# Cytochrome b5 from Clostridium: design notes on an antibody interface

The most distinctive residue of this site is an arginine: a long, positively charged side chain on a strand whose neighbours are mostly hydrophobic. The target is cytochrome b5 from Clostridium, possibly one domain of a longer protein, and cytochrome b5 proteins are known as small heme-binding electron carriers. The binder is an antibody Fv, a heavy and a light variable domain. Every structure and every outcome described here is computed; no binding measurement stands behind any of them.

Target sequence: MPTEFTINELQKYNGRNGMAALVAINGTVYDVADVKAWQNGVHFGVMAGKDVTKAFLNCHSENKDKILSNLRVVGTLID

Starting binder, heavy then light: VH: QVQLQESGPGLVKPSETLSLTCSISGVSISGRYWSWIRQSPGKGLEWIGYIFHGSLVNYNPSLKSRLTISVDTSKNQFSLKITSVTAADTAVYYCASSTYSLRGALDYWGQGTPVTVSS VL: EIVLTQSPATLSVSPGGRASLSCRASQSVGNFLSWYQQKPGQAPRLVIYGADKRATDISPRFSGSRSGTDFNLTISRMQSGDFAVYFCQQANELLDTFGQGTKLEIK

Folding the sequences together gives this model.
Amino acid sequence: MPTEFTINELQKYNGRNGMAALVAINGTVYDVADVKAWQNGVHFGVMAGKDVTKAFLNCHSENKDKILSNLRVVGTLID
Amino acid sequence: QVQLQESGPGLVKPSETLSLTCSISGVSISGRYWSWIRQSPGKGLEWIGYIFHGSLVNYNPSLKSRLTISVDTSKNQFSLKITSVTAADTAVYYCASSTYSLRGALDYWGQGTPVTVSS
Amino acid sequence: EIVLTQSPATLSVSPGGRASLSCRASQSVGNFLSWYQQKPGQAPRLVIYGADKRATDISPRFSGSRSGTDFNLTISRMQSGDFAVYFCQQANELLDTFGQGTKLEIK
């Protein structure tokens, strides 16, 4: 089973002080350490450690599959 | 120069615990994904799991209930434990690593260590 | 589980020839597809990552490509050191998987 994150656990991975930069989108947790994968104007470094589903869907709804295909899945978000 | 080297017993009895260590030199543990892979004639190459950022693990679901992967940063080592082993766990075990920019590709590998599960 | 199907199982090529190895994924893996070379008694060695990018110190004779879920490794001007077993690997989902290999042998 993949690593499961609660929202509180995810908050630790905010990309600061040597921490991984992780975000959740539609229940899937991604490693976003390479912010260049977001050259369409979305800055996950600012939003690391959060569920960014709403922001992601609002910002790049037409290119979602292409953007997600460049991110590595590292876990799942659970309530 | 980066080197990874597996160590541990080459023979393990059924129902006991397989325990391996990967010693790392020439690169820091932090910032990389650290994986265990095994290879057998019956199953080919099989991913076991990885650990990243010192504590986050993802395990092959078919093995998850028997697995522990952990890291010892003071020794620059990471380890694998598989409990309750059977003959199906007989394989050559490799440690390997990746970074996020490689799209999950494993650029450093250990030499491999054969492990036999037998009475 | 994403299954990677490699073909052919064995490919015979004369030295100086050209080899083309296939890896088909059972579902989309994006560009999280890599290729490894393995010689007897040795660990796998990374050849291609990101579907089409050569790893460090890999000859330009090695080329990777993708069309949808179909991936190919092409080796031109085959040299003696290129005869080995080749594996593809995907890391798109949380369960990494490997193909079963293509043995590339001298004709």

Residues are numbered sequentially along each chain, not by an antibody scheme. The arginine is target R72, and in the starting model light D96 forms a salt bridge with it. Heavy Y33 hydrogen-bonds to target D31 and lies against R72 and V74. Around this centre, heavy CDR-H2 covers target T3, F5, Y13, A20 and V74, heavy CDR-H3 reaches A33, D34 and N70, and light F32 and L94 cover hydrophobic surface from P2 to V74.

Each mutant below is built on the running best, which at first is the starting design.

## The edge of CDR-H2 near Y13

The first mutation is heavy S55T, in CDR-H2. Under the S55T variant, interaction with the target is predicted to be essentially unaffected, and the running best keeps S55. The serine only grazes target Y13, and the threonine does the same. Threonine adds one methyl group and keeps the hydroxyl, so the likely reason is that a small change at the rim of the contact has little to act on.

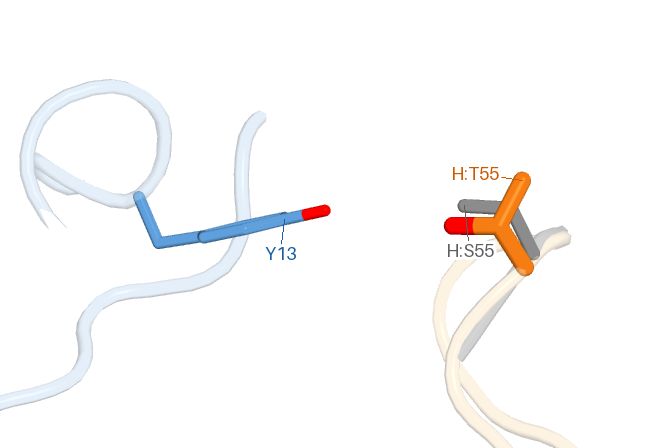
Close-up of heavy S55T beside target Y13, with the old side chain in gray, the new one in orange and the target residue in blue. Here and below, any dashes link polar atoms that lie close in one sampled model; the text follows the consensus of the predictions, so the two can differ.

## CDR-L3 along the L71 to V73 stretch

The next mutation is light N92Q, in CDR-L3. For the N92Q variant, the predicted binding affinity improves, and Q92 joins the running best. Asparagine only skims target V73. The glutamine side chain hydrogen-bonds to the backbone of L71, while the residue's own backbone pairs with that of V73. Both residues end in an amide, so the extra length of glutamine probably provides the reach. Elsewhere, heavy Y100 gains contact with V35 and R72, while light L94 loses its contact with V73.

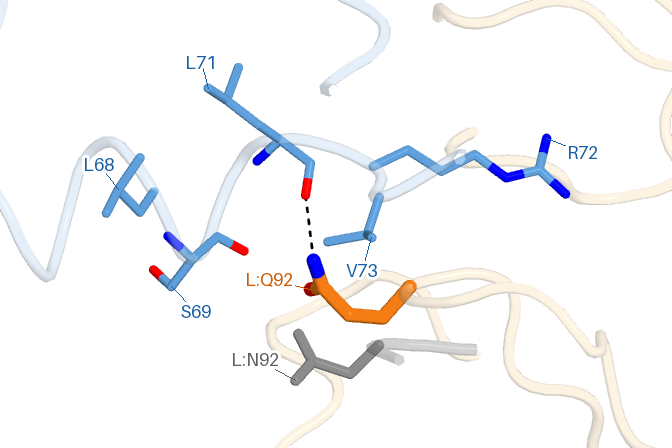
Close-up of light N92Q with target residues L68, S69, L71, R72 and V73.

## CDR-H3 and its neighbours around R72

The next mutant pairs heavy G104S, in CDR-H3, with light D96I, in CDR-L3. If G104S and D96I are introduced into the binder together, binding to the target is predicted to weaken greatly, so neither is kept. G104 lies at the fringe of R72, and D96 holds the salt bridge to that same arginine. The new side chains cannot be placed with confidence, so their contacts stay unread. Isoleucine has no charge to offer R72, which is a plausible cause, but the pair does not show how much the serine contributes.

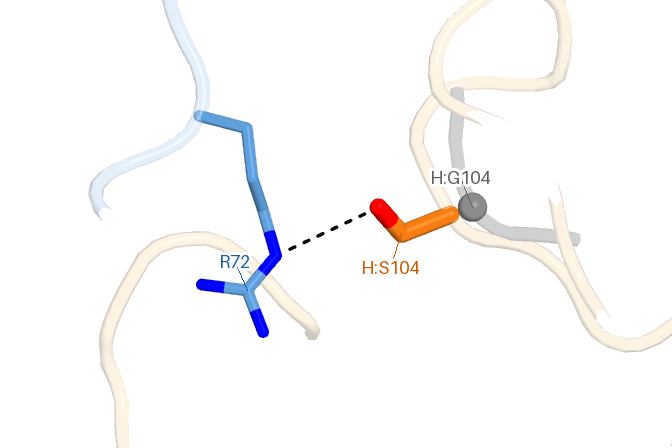
Close-up of heavy G104S with target R72.

Another pair follows: heavy F52Y, in CDR-H2, and heavy G104D, in CDR-H3. The F52Y and G104D variant should, by prediction, bind the target less tightly than the running best, and both mutations are dropped. F52 sits against M19 and A20, a nonpolar spot, and G104 is again only at the edge of R72. The model is unsure where either new side chain goes. The hydroxyl of tyrosine may suit the nonpolar spot poorly, but aspartate at 104 could equally be responsible.

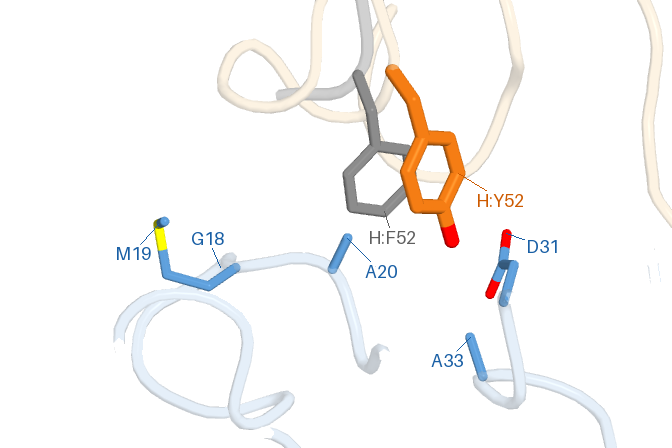
Close-up of heavy F52Y with target residues G18, M19, A20, D31 and A33.

## CDR-H2 and CDR-H3 over A20 and D31

The next mutant combines heavy H53Q, in CDR-H2, with heavy Y100R, in CDR-H3. There is reason to expect that H53Q and Y100R together make binding to the target stronger, on prediction, and both enter the running best. H53 only brushes G18 and M19. Q53 rests against Y13 and A20, and its side chain hydrogen-bonds to the backbone of A20. Y100 touches a broad set of residues, from D31 to V35 and R72; R100 touches fewer, A20 and A33, but forms a salt bridge with D31. Pairing opposite charges there is a likely gain, though the two mutations are not separated. On the light chain, S28 gains a hydrogen bond to S69, and L94 regains V73.

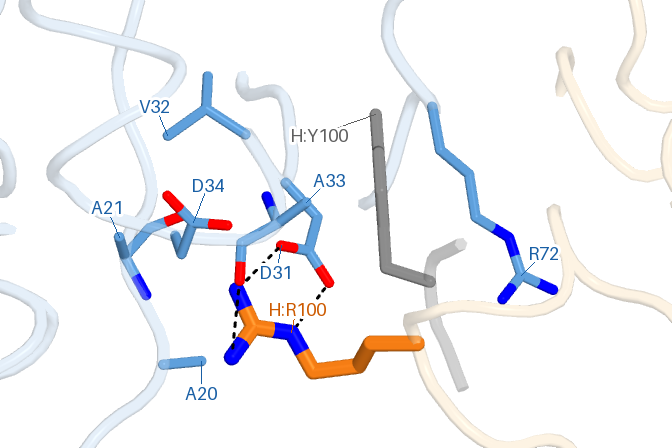
Close-up of heavy Y100R with target residues A20, A21, D31, V32, A33, D34 and R72.

Heavy L56I, in CDR-H2, is then tried with light D96L, in CDR-L3. L56I with D96L leaves the predicted hold of the binder on the target, versus the running best, far looser, and neither is carried forward. I56 keeps the leucine's contacts with F5 and Y13 and adds T3, while nearby S55 gains a hydrogen bond to Y13. L96, by contrast, gives up the salt bridge and merely grazes R72. The lost charge pair is the more visible damage, though the pair alone cannot prove it is the cause.

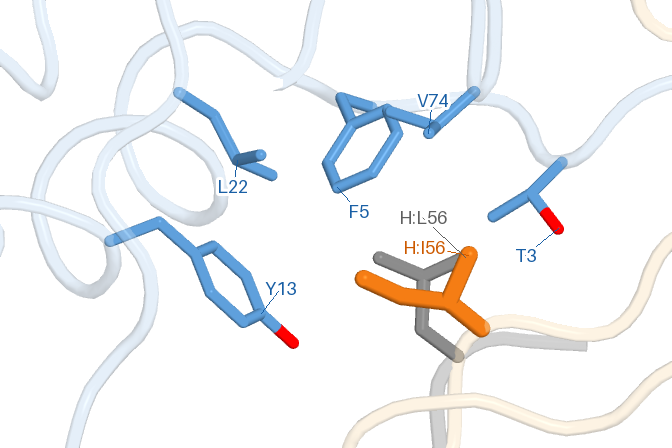
Close-up of heavy L56I with target residues T3, F5, Y13, L22 and V74.

## The light chain from L68 to V74

Next come heavy R103L, in CDR-H3, and light Q92I, in CDR-L3. Under the R103L and Q92I variant, interaction with the target is predicted to be disfavoured, and the running best keeps R103 and Q92. The R103 side chain hydrogen-bonds to the backbone of N70, and that of Q92 to the backbone of L68 and L71. Leucine and isoleucine leave only glancing contacts in their place. Light N31 picks up a hydrogen bond to N70, but S28 loses its bond to S69. Both mutations swap a polar side chain for one that cannot hydrogen-bond, a probable cost whose shares remain unknown.

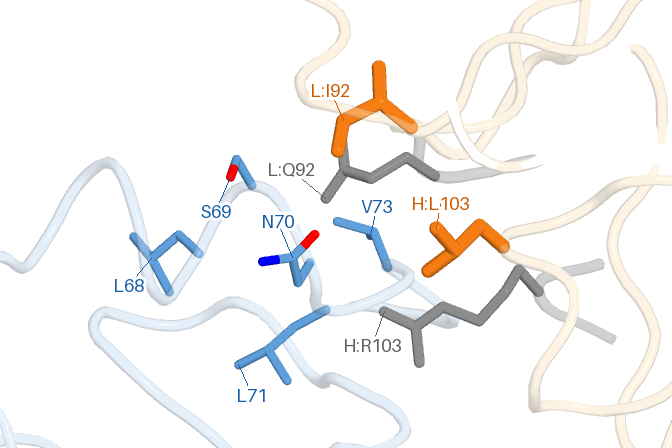
Close-up of light Q92I and heavy R103L with target residues L68, S69, N70, L71 and V73.

The next mutant carries heavy V57I, in CDR-H2, and light F32Y, in CDR-L1. For the V57I and F32Y variant, the predicted binding affinity declines, and both mutations are left out. Yet the modelled contacts look no poorer at either site. I57 makes a backbone hydrogen bond to T3, where V57 had only light contact with M1, P2 and T3. Y32 keeps the phenylalanine's contacts with N70, L71 and R72 and adds side-chain hydrogen bonds to the backbone of N70 and R72. Heavy Q53 and L56 do lose contact with Y13, but the contacts do not clearly explain the result.

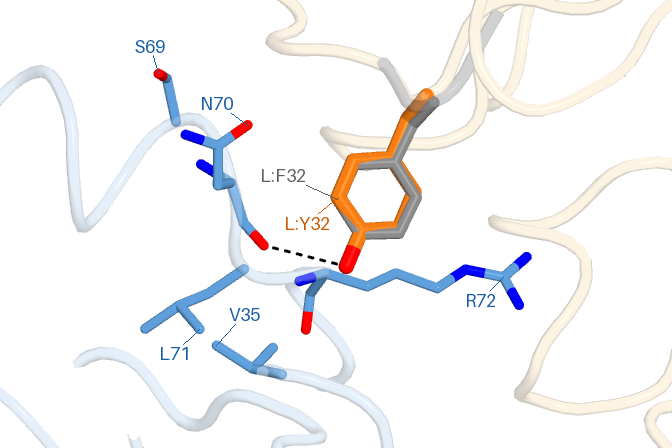
Close-up of light F32Y with target residues V35, S69, N70, L71 and R72.

Light L94K, in CDR-L3, is tried alone. If L94K is introduced into the binder, binding to the target is predicted to weaken greatly, and L94 stays. The leucine lies against V73 and V74, whereas the lysine finds no lasting contact with the target. A charged side chain is probably a poor match for two valines.

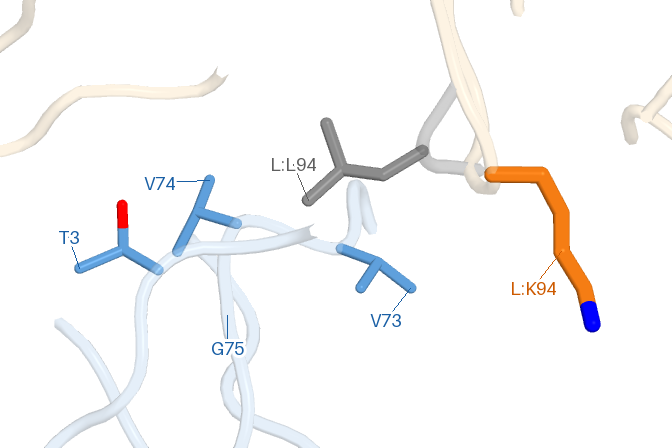
Close-up of light L94K with target residues T3, V73, V74 and G75.

Light D96L returns, this time by itself. The D96L variant should, by prediction, bind the target less tightly than the running best, so D96 is retained. The salt bridge to R72 gives way to a glancing touch. Leucine cannot pair with the arginine's charge, which probably accounts for the loss. With L56I alongside, the predicted drop was larger, so L56I gave no sign of rescuing this change.

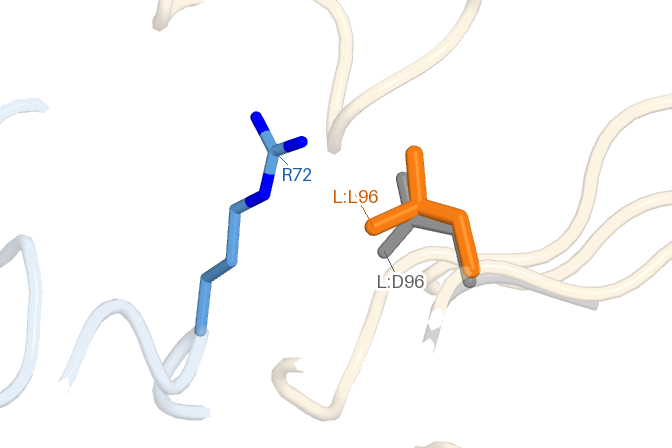
Close-up of light D96L with target R72.

## CDR-H2 around Y13 and A20

Heavy S55R, in CDR-H2, places a long, charged side chain at the rim. There is reason to expect that S55R makes binding to the target neither stronger nor weaker, on prediction, and S55 remains. The arginine gains a hydrogen bond to Y13, which the serine only grazes. A bond at the rim may add little if much of it merely replaces contact with water.

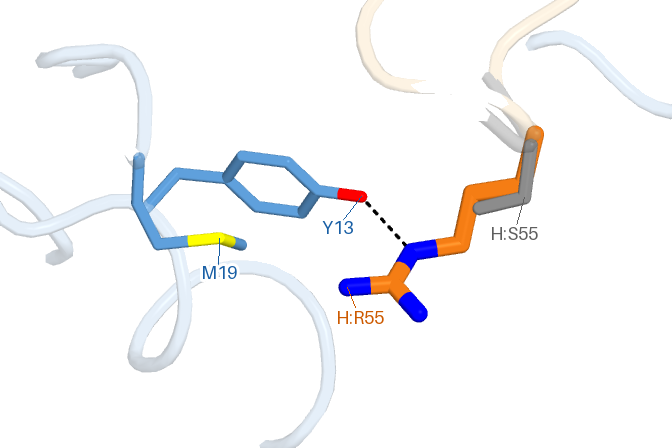
Close-up of heavy S55R with target residues Y13 and M19.

Heavy S55T comes back together with heavy G104L, in CDR-H3. S55T with G104L leaves the predicted hold of the binder on the target, versus the running best, far looser, and both are set aside. Neither new side chain has a trustworthy position in the model. S55T alone made no real difference on an earlier background, so suspicion falls on G104L. Leucine is bulky where glycine has no side chain at all, and crowding is a reasonable guess.

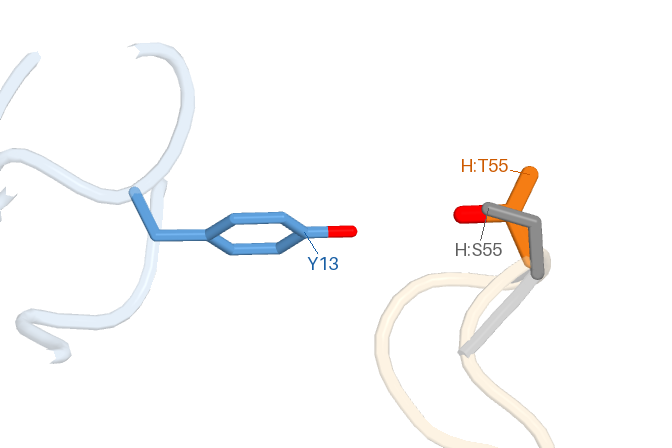
Close-up of heavy S55T, laid onto the earlier design's pose, with target Y13.

Heavy L56I also returns, now with light E93Q, in CDR-L3. Under the L56I and E93Q variant, interaction with the target is predicted to be favoured, and both mutations join the running best. I56 again touches T3 as well as F5 and Y13, and S55 again gains its hydrogen bond to Y13. At position 93, glutamate and glutamine alike just skim V73. The fit of isoleucine among these side chains may help, but E93Q also removes a negative charge, and the contacts do not settle which change matters.

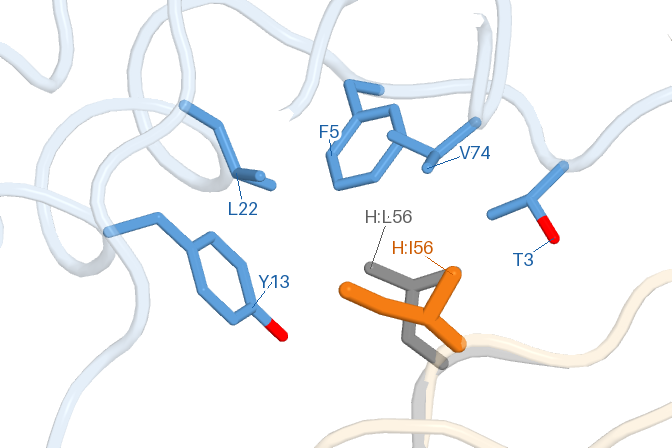
Close-up of heavy L56I with target residues T3, F5, Y13, L22 and V74.

Heavy G31A, in CDR-H1, and heavy F52L, in CDR-H2, are then made together. For the G31A and F52L variant, the predicted binding affinity holds steady, and the running best is unchanged. G31 has no lasting contact with the target, and A31 only grazes G18. F52 rests on A20, while L52 barely reaches D31. Q53 also leaves A20 but gains a side-chain hydrogen bond to the backbone of G18. That exchange may balance the smaller hydrophobic contact.

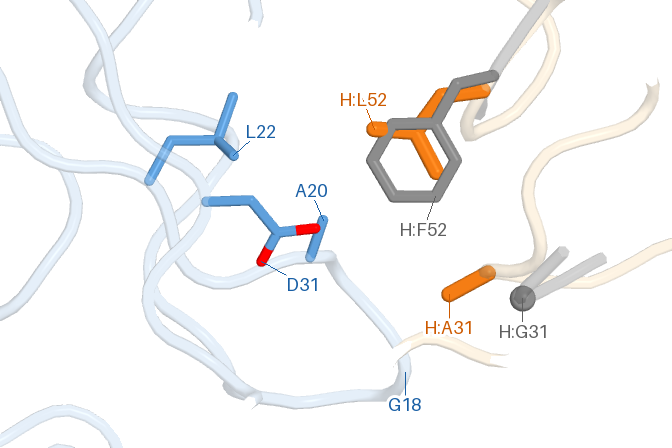
Close-up of heavy F52L and heavy G31A with target residues G18, A20, L22 and D31.

## CDR-L3 against P2, V73 and V74

The next mutant joins heavy L106S, in CDR-H3, to light L94A, in CDR-L3. If L106S and L94A are introduced into the binder, binding to the target is predicted to weaken, and neither is kept. Position 106 makes no lasting contact with the target before or after. L94 covers P2, V73 and V74, whereas alanine only grazes V73. The smaller side chain probably leaves hydrophobic surface uncovered, though L106S could also contribute from within the antibody.

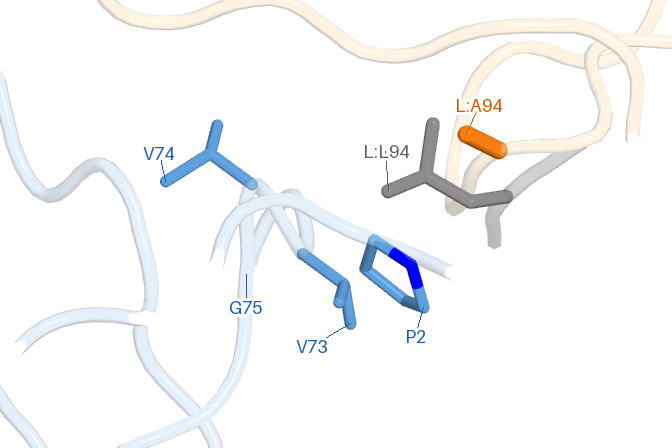
Close-up of light L94A with target residues P2, V73, V74 and G75.

The overall best is therefore the mutant that added L56I and E93Q. It differs from the start by heavy H53Q, L56I and Y100R and light N92Q and E93Q. Its predicted binding is far better than the starting design's, and its modelled interface carries moderate confidence.

Final binder, heavy then light: VH: QVQLQESGPGLVKPSETLSLTCSISGVSISGRYWSWIRQSPGKGLEWIGYIFQGSIVNYNPSLKSRLTISVDTSKNQFSLKITSVTAADTAVYYCASSTRSLRGALDYWGQGTPVTVSS VL: EIVLTQSPATLSVSPGGRASLSCRASQSVGNFLSWYQQKPGQAPRLVIYGADKRATDISPRFSGSRSGTDFNLTISRMQSGDFAVYFCQQAQQLLDTFGQGTKLEIK

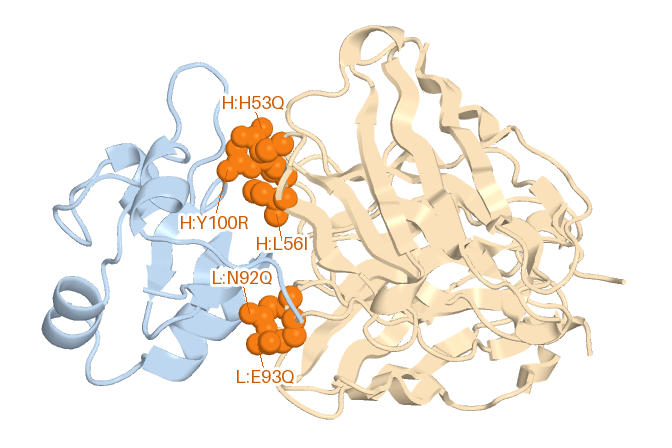
The whole final complex, with the target in pale blue, the binder in pale orange and the side chains that differ from the start as orange spheres.

## What this target wants from a binder

The predictions favor an acid opposite R72. Light D96 fills that role, and leucine there is predicted to be worse even as a single change. Beside it, light L94 should stay hydrophobic and large enough to cover V73 and V74: lysine alone is strongly disfavoured, and alanine fares poorly in a pair.

At light 92, a long side chain able to hydrogen-bond suits the exposed backbone around L71. Glutamine is predicted to beat asparagine on its own, while isoleucine is disfavoured alongside R103L. That pair also makes heavy R103, which bonds to the backbone of N70, worth keeping.

On the heavy chain, the predictions favor Q53 near A20 and R100 opposite D31 as a pair. I56 against T3, F5 and Y13 is favoured only together with light Q93, so its own value is unproven. Position 55 tolerates serine, threonine or arginine with little predicted effect. Position 52 appears to accept leucine, at least beside G31A, while tyrosine appears only in a disfavoured pair.

The main things to avoid are uncharged replacements for D96 and a charge at light 94. Glycine at heavy 104 is best left alone: serine, aspartate and leucine all appear in disfavoured mutants, though never by themselves. Light F32 and heavy V57 also merit caution, since changing both is predicted to hurt for reasons the contacts do not reveal.